# Fitting a nanobody to an acidic face of an SCP2 domain

A cysteine lies on a β-strand amid a crowd of glutamates and aspartates, giving a nonpolar spot to an otherwise acidic site. The target is an SCP2 domain-containing protein from Chloroflexota, and the binder is a nanobody. All structures and shifts in binding here are computed predictions, with no measurement to confirm them.

Target sequence: MAGYESSAEMGKIISRWLELLSEDEAVKEGCKGYDVSVEFEIEDLDLFFHTHFHDGEFAGGLGEFPGEAMVELCMSSEIFDGMFSAELDSTSAAMSGELAFSGDVSAAMGLQSLQDDLNRIYLIARGESA

Starting nanobody: EVQLVESGGGLVQPGGSLRLSCAASGRLGSINRMAWYRQAPGKGRELVAGIGRLGRTIYADSVKGRFTISRDNAKNTLYLQMNSLRPEDTAVYYCAATDSGRFSGNRFSAGNFPYWGQGTLVTVSS

Here is the predicted structure of the unmutated complex.
Amino acid sequence: MAGYESSAEMGKIISRWLELLSEDEAVKEGCKGYDVSVEFEIEDLDLFFHTHFHDGEFAGGLGEFPGEAMVELCMSSEIFDGMFSAELDSTSAAMSGELAFSGDVSAAMGLQSLQDDLNRIYLIARGESA
Amino acid sequence: EVQLVESGGGLVQPGGSLRLSCAASGRLGSINRMAWYRQAPGKGRELVAGIGRLGRTIYADSVKGRFTISRDNAKNTLYLQMNSLRPEDTAVYYCAATDSGRFSGNRFSAGNFPYWGQGTLVTVSS
Repeated sequence: MAGYESSAEMGKIISRWLELLSEDEAVKEGCKGYDVSVEFEIEDLDLFFHTHFHDGEFAGGLGEFPGEAMVELCMSSEIFDGMFSAELDSTSAAMSGELAFSGDVSAAMGLQSLQDDLNRIYLIARGESA
Repeated sequence: EVQLVESGGGLVQPGGSLRLSCAASGRLGSINRMAWYRQAPGKGRELVAGIGRLGRTIYADSVKGRFTISRDNAKNTLYLQMNSLRPEDTAVYYCAATDSGRFSGNRFSAGNFPYWGQGTLVTVSS
């Protein structure tokens, strides 16, 4: 797991991740029939970003989700990196109190079906910055 | 809806200790940041200490090294351990909480907390 030193550093990688997700065909296919919005709070860096999976389309950006997100996640930058690089299991992080989540449980569980694609694209975005 | 009830205030001599508690009611697991504020007679309400959902803490300069904020998520309870108390710590102490991760300005500014307790009086006097 790698730590980020600043909000700007992580934000650059997250922006690239979100851009790549919006172009990925497996993500587009996997979110057909979905309407799930997620807001991420990276507590140690005061960084917010959001994702929205909407019927075969993906949108995302830095900052708060416009309106109320269906799922809200809170974690440190290190925990985010571990979970989305497949080094850390999200269930274990939640049980240890390192991941906090609120909102629609069914929507949150639906996101797990996309996790492999999210991880794959995150590793590409992170690797471009290496 | 979150309801907050403080306890543990009282009269103590300078150099003494007190432990404040704040019991939060409502939906468990929905509480994000929590904080202790205090208000001395004739003065504005000021931040004493804050704690994030994942345990990150912040302290006012005037209490650093003397006060410790903590939270017990299993009991949905916030604590303030106050050591080396001084007469200037005399105030009504308020528990504050938010159920949202969102904030404007500083994440522990009073405007970011919709829920407040009734307060508990701490008097530090010889």

Numbering runs sequentially along each chain rather than following an antibody scheme. Each mutant is made from, and compared with, the working design, meaning the best so far. Edits are always to the binder.

## 1. L54->F + G101->M + F103->V

L54 in CDR2 rests against target E43, C74 and M75. In CDR3, G101 grazes target E41 and F48, while F103 lies on target D46 and F48. The mutant is far less likely to bind, by the model. It has no reliable placement, so contacts cannot tell us which edit is responsible.

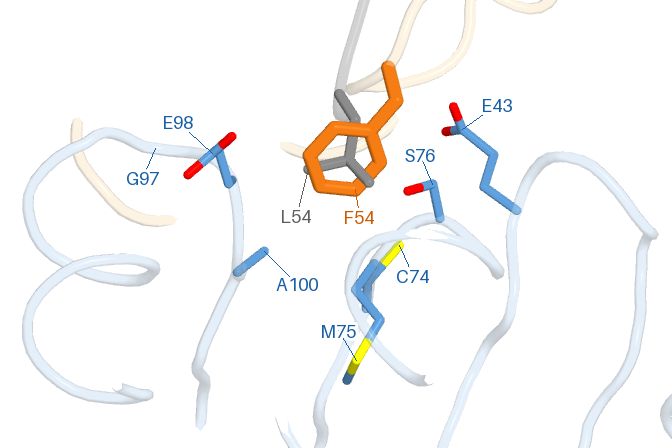
L54->F near target E43, C74 and M75, with the old side chain gray, the new one orange and target residues blue. The close-ups each come from a single predicted structure, whose polar contacts are dashed; a bond that most other predictions lack is treated as absent in the text.

## 2. R53->M + L54->R + F103->V

R53 touches target C74 and A100 and, like L54, hydrogen-bonds through its backbone to target E43. F103 covers target D46 and F48. The predicted loss is large, and no dependable complex emerges. Arginine at 54 may be a poor match for the nonpolar surface around target C74 and M75.

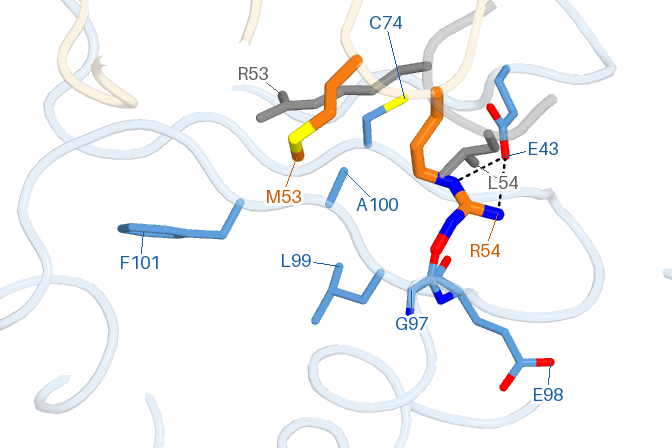
L54->R and R53->M beside target E43, C74 and A100.

## 3. N32->H + L54->F + R56->G

N32 in CDR1 hydrogen-bonds to target E41, L54 contacts target E43, C74 and M75, and R56 brushes target E43 and D46. This combination underperforms badly in silico. Its docking is uncertain, leaving only a guess that glycine at 56 makes CDR2 too flexible.

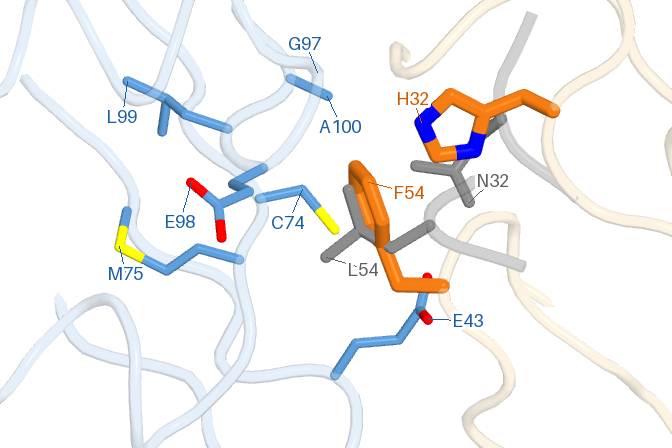
L54->F and N32->H with target E43, C74, M75 and A100.

## 4. N32->F + R53->I + L54->F

Here the outgoing side chains are N32, bonded to target E41, R53, on target C74 and A100, and L54, on target E43, C74 and M75. The modelled interaction gets stronger, and this becomes the working design.

F32 lies across target C74, A100, F101 and S102, I53 keeps the contact with target A100, and F54 extends leucine's footprint to target E98, L99 and A100. The nanobody shifts, so the backbones of G55 and R56 also bond to target E43, while R102 loses its links to target E39, E64 and F65. Burying more nonpolar surface probably pays for that. Since F54 also appeared in mutants 1 and 3, the edits that accompany it evidently matter.

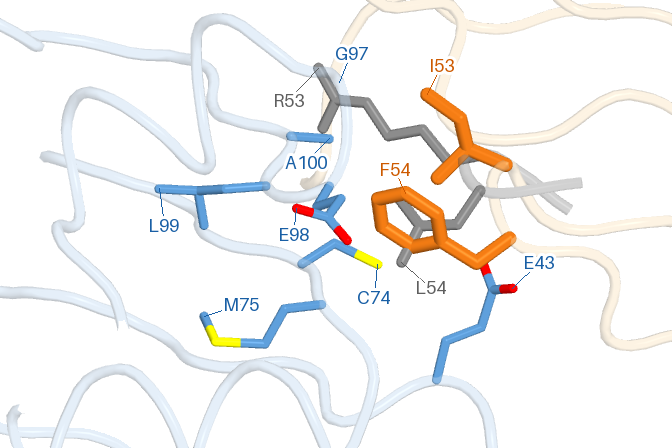
L54->F and R53->I among target E43, C74, M75, E98, L99 and A100.

## 5. R56->Y + F103->V

R56 leans on target E43 and D46 and bonds to the backbone of target D44. F103 now touches target F48 and E64. The result is a better predicted binder, and both edits carry forward.

Y56 retains the backbone bond to target E43 and rests against target E43 and D44. V103 still reaches target F48. Binder R107 gains a bond to the backbone of target E43 and settles against target D46, perhaps because a competing arginine has left. V103 was also in mutants 1 and 2, so valine alone guarantees nothing.

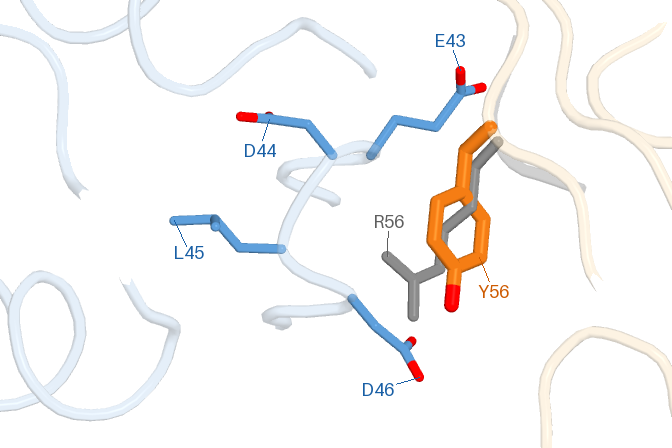
R56->Y next to target E43, D44, L45 and D46.

## 6. F54->Y + G55->T + G105->H

F54 covers the patch around target C74, M75 and L99, while the backbones of G55 and G105 bond to target E43 and E64, respectively. The modelled interaction gets much weaker. No trustworthy arrangement is found, but a buried hydroxyl or bulk at either glycine could plausibly disturb the fit.

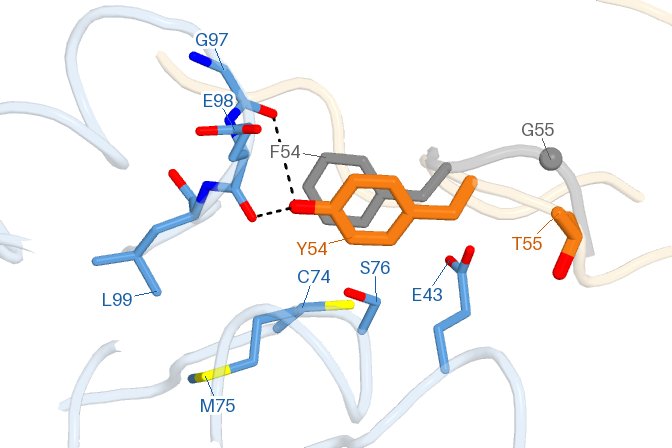
F54->Y and G55->T near target E43, C74, M75 and E98.

## 7. F32->L + F54->R + R107->N

F32 and F54 share the surface around target C74 and A100, and R107 forms salt bridges with target E41 and D46. A large predicted loss follows. The model cannot place this mutant with confidence, possibly because it adds charge at a nonpolar patch while removing charge that had partners.

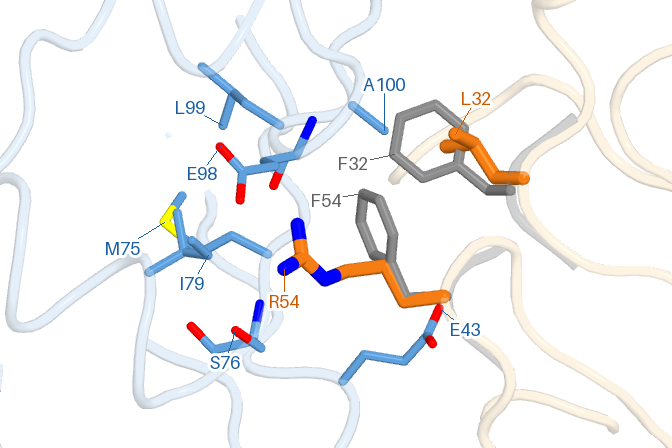
F54->R and F32->L, laid onto the earlier design's pose, with target E43, M75, L99 and A100.

## 8. D99->E + G101->P + V103->F

Binder D99 only skims target S102, to which the G101 backbone hydrogen-bonds, and V103 touches target F48. By the model, the mutant is much less likely to bind.

E99 makes no lasting contact, P101 meets target E72 and S102, and F103 reaches target F48 and E64. R102 gains links to target A69 and E72, but F32 loses target F101 and S102. The backbone bond at binder position 101 also disappears, and proline's rigidity and missing amide hydrogen may be part of the cost.

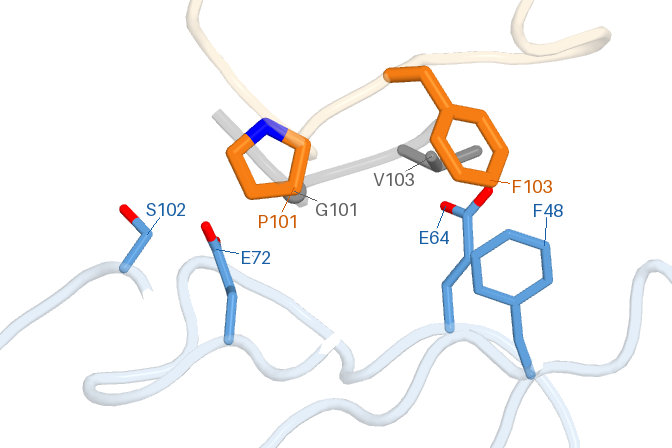
V103->F and G101->P with target F48, E64, E72 and S102.

## 9. F32->S + R33->K + F54->M

F32 and F54 cover the area around target C74, and R33 pairs with target E41. This is a far poorer predicted binder. K33 preserves the salt bridge, but S32 has no stable contact and M54 misses target C74 and L99. Binder S30 and I31 pick up contacts nearby, apparently too little to replace the aromatic rings.

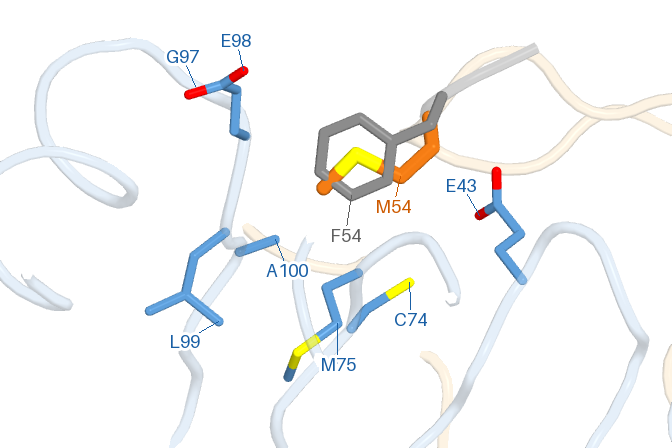
F54->M beside target E43, C74, M75 and L99.

## 10. I53->K + R102->Y

I53 touches target A100 and bonds through its backbone to target E43, while R102 lies against target E68. In silico, the pair underperforms by a wide margin, with no clear binding geometry. Lysine may suit the alanine's neighborhood poorly, and tyrosine removes a positive charge near target glutamates.

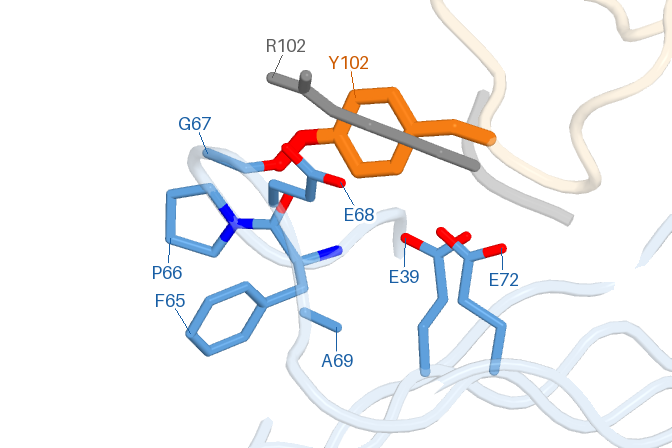
R102->Y near target E39, E68, A69 and E72.

## 11. F32->H + S104->V + N106->G

F32 spans target C74 and A100 through S102. S104 grazes target E64, and N106 has no persistent partner. The modelled interaction gets weaker.

H32 keeps target C74 and hydrogen-bonds to target E41, but gives up the rest of that footprint. Positions 104 and 106 engage no more than before. The G101 backbone gains a bond to target E72, while the Y56 backbone loses its bond to target E43. Trading nonpolar coverage for polar contact seems unfavorable here.

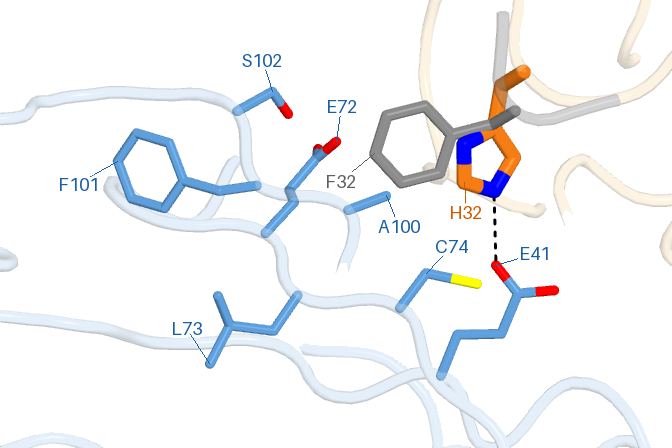
F32->H among target E41, C74, A100, F101 and S102.

## 12. I58->N + G101->M + S104->K

I58 makes no regular contact, G101 has its backbone bond to target S102, and S104 brushes target E64. The outcome is a predicted gain, and all three edits join the working design.

M101 gives up the backbone bond but stretches over target E72, L73, C74, A100, F101 and S102, taking over the latter stretch from F32. R102 gains a salt bridge to target E72, and Y56 reaches target S76. N58 and K104 engage no more than their predecessors, so flexible, nonpolar methionine is the likeliest contributor. It is not tested alone, however, and it did not rescue mutant 1.

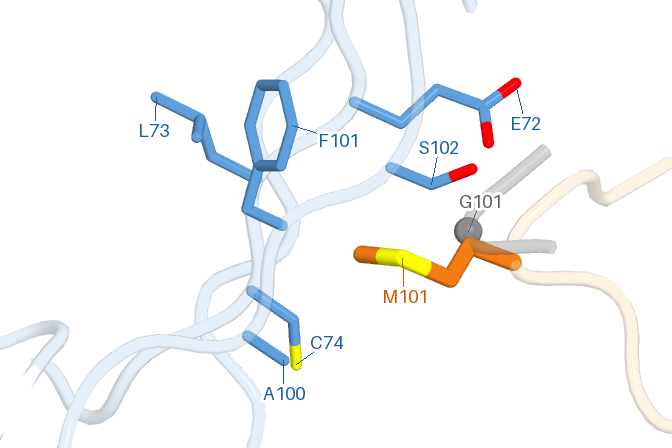
G101->M against target E72, L73, C74, A100, F101 and S102.

## 13. R33->L + F54->H + G55->R

R33 bridges to target E41, F54 covers the patch around target M75, and the G55 backbone bonds to target E43. The mutant is a much poorer predicted binder.

L33 loses the salt bridge. H54 hydrogen-bonds to target E43, G97 and E98 but leaves target M75, L99 and A100. R55 keeps its backbone bond to target E43, whereas I53 loses its own. The new polar contacts probably cannot repay the lost packing and charge pairing.

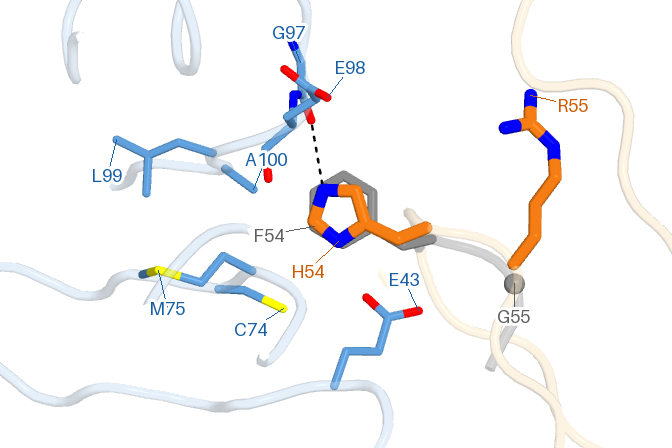
F54->H and G55->R with target E43, C74, G97 and E98.

## 14. Y56->F + M101->Y

Y56 contacts target E43, D44 and S76, and M101 lies over the strands carrying target C74 and F101. The predicted loss is steep, and the model settles on no convincing complex. A rigid ring may not fit where methionine does, though losing the hydroxyl at 56 could also matter.

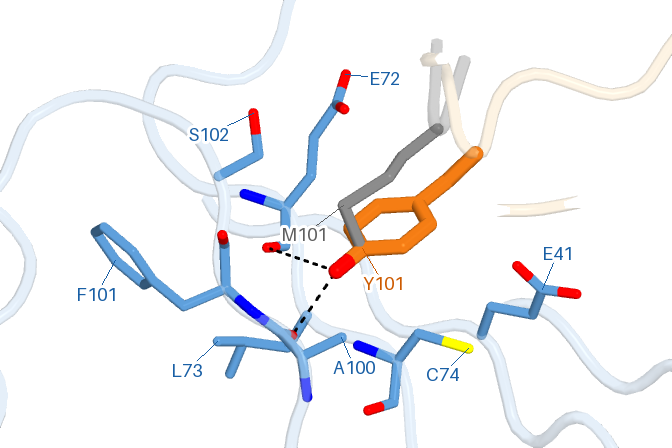
M101->Y near target E72, C74, F101 and S102.

## 15. G52->N + R102->Y + R107->L

G52 lightly touches target E43. R102 forms salt bridges with target E68 and E72, as R107 does with target E41 and D46. Binding becomes far less likely, by the model. There is no reliable structure to inspect, but removing these arginines from an acidic interface is the obvious suspect.

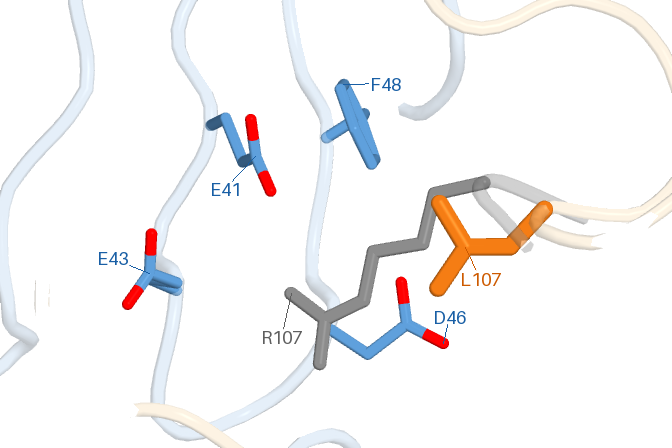
R107->L, laid onto the earlier design's pose, with target E41, E43, D46 and F48.

## 16. F32->N + V103->S + P114->H

F32 now touches only target C74, V103 sits on target F48, and P114 has no consistent partner. The modelled interaction weakens sharply. Neither N32 nor H114 holds a contact, S103 merely skims target E39, F48 and E64, and R107 loses its bond to the backbone of target E43. Even small nonpolar contacts may help to seat the loops.

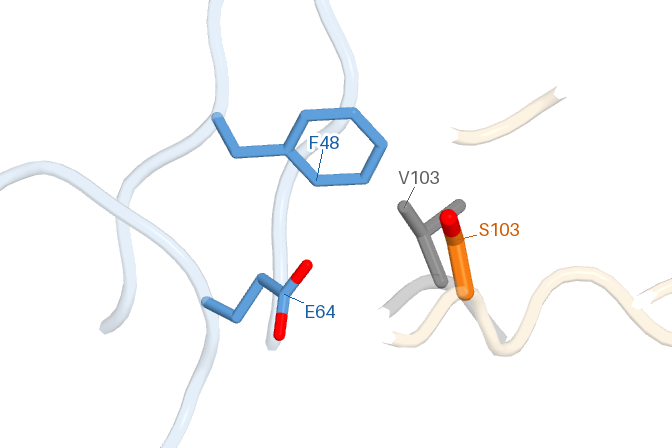
V103->S beside target F48 and E64.

## 17. I53->R + Y56->R + V103->F

These edits restore starting residues. The I53 and Y56 backbones bond to target E43, Y56 also touches target D44 and S76, and V103 meets target F48. The mutant strongly underperforms in silico.

Those backbone bonds and the target F48 contact survive, and R56 returns to target D46. Elsewhere, R33, G105 and R107 lose their bonds to target E41, E64 and E43, respectively, which suggests that the restored side chains unsettle the wider network.

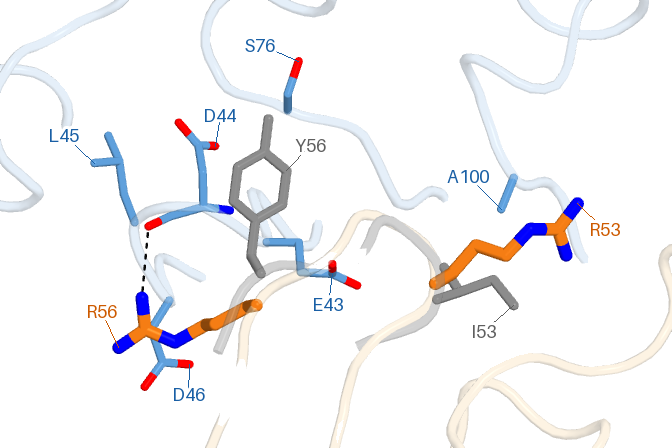
Y56->R and I53->R with target E43, D44, D46, S76 and A100.

## The final design and what the target wants

Mutant 12 is the best overall and a far better predicted binder than the start. It carries N32->F + R53->I + L54->F + R56->Y + I58->N + G101->M + F103->V + S104->K.

Final sequence: EVQLVESGGGLVQPGGSLRLSCAASGRLGSIFRMAWYRQAPGKGRELVAGIGIFGYTNYADSVKGRFTISRDNAKNTLYLQMNSLRPEDTAVYYCAATDSMRVKGNRFSAGNFPYWGQGTLVTVSS

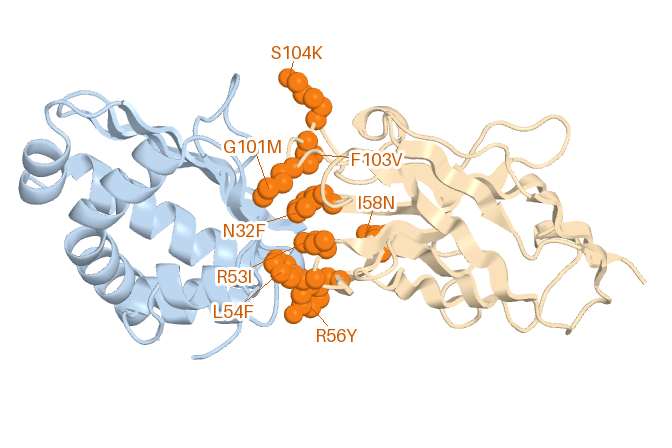
The final complex, with the target pale blue, the binder pale orange and side chains that differ from the start as orange spheres.

Every mutant combines edits, so preferences at single positions are inferences. The predictions favor a nonpolar cover over target C74 and its neighbors, with phenylalanine at binder positions 32 and 54 and flexible methionine at 101. They also favor a CDR2 whose backbone, from I53 through F54 and G55 to Y56, hydrogen-bonds to target E43, along with a compact valine at 103 against target F48.

Positive charge is favored where it has specific partners: R33 with target E41, R102 with target E68 and E72, and R107 with target E41 and D46. The predictions argue against stripping those charges, placing polar side chains at 32, 54 or 103, or putting proline or tyrosine at 101. Although the site is acidic, every mutant that introduces arginine or lysine at positions 53 to 56 is a much poorer predicted binder.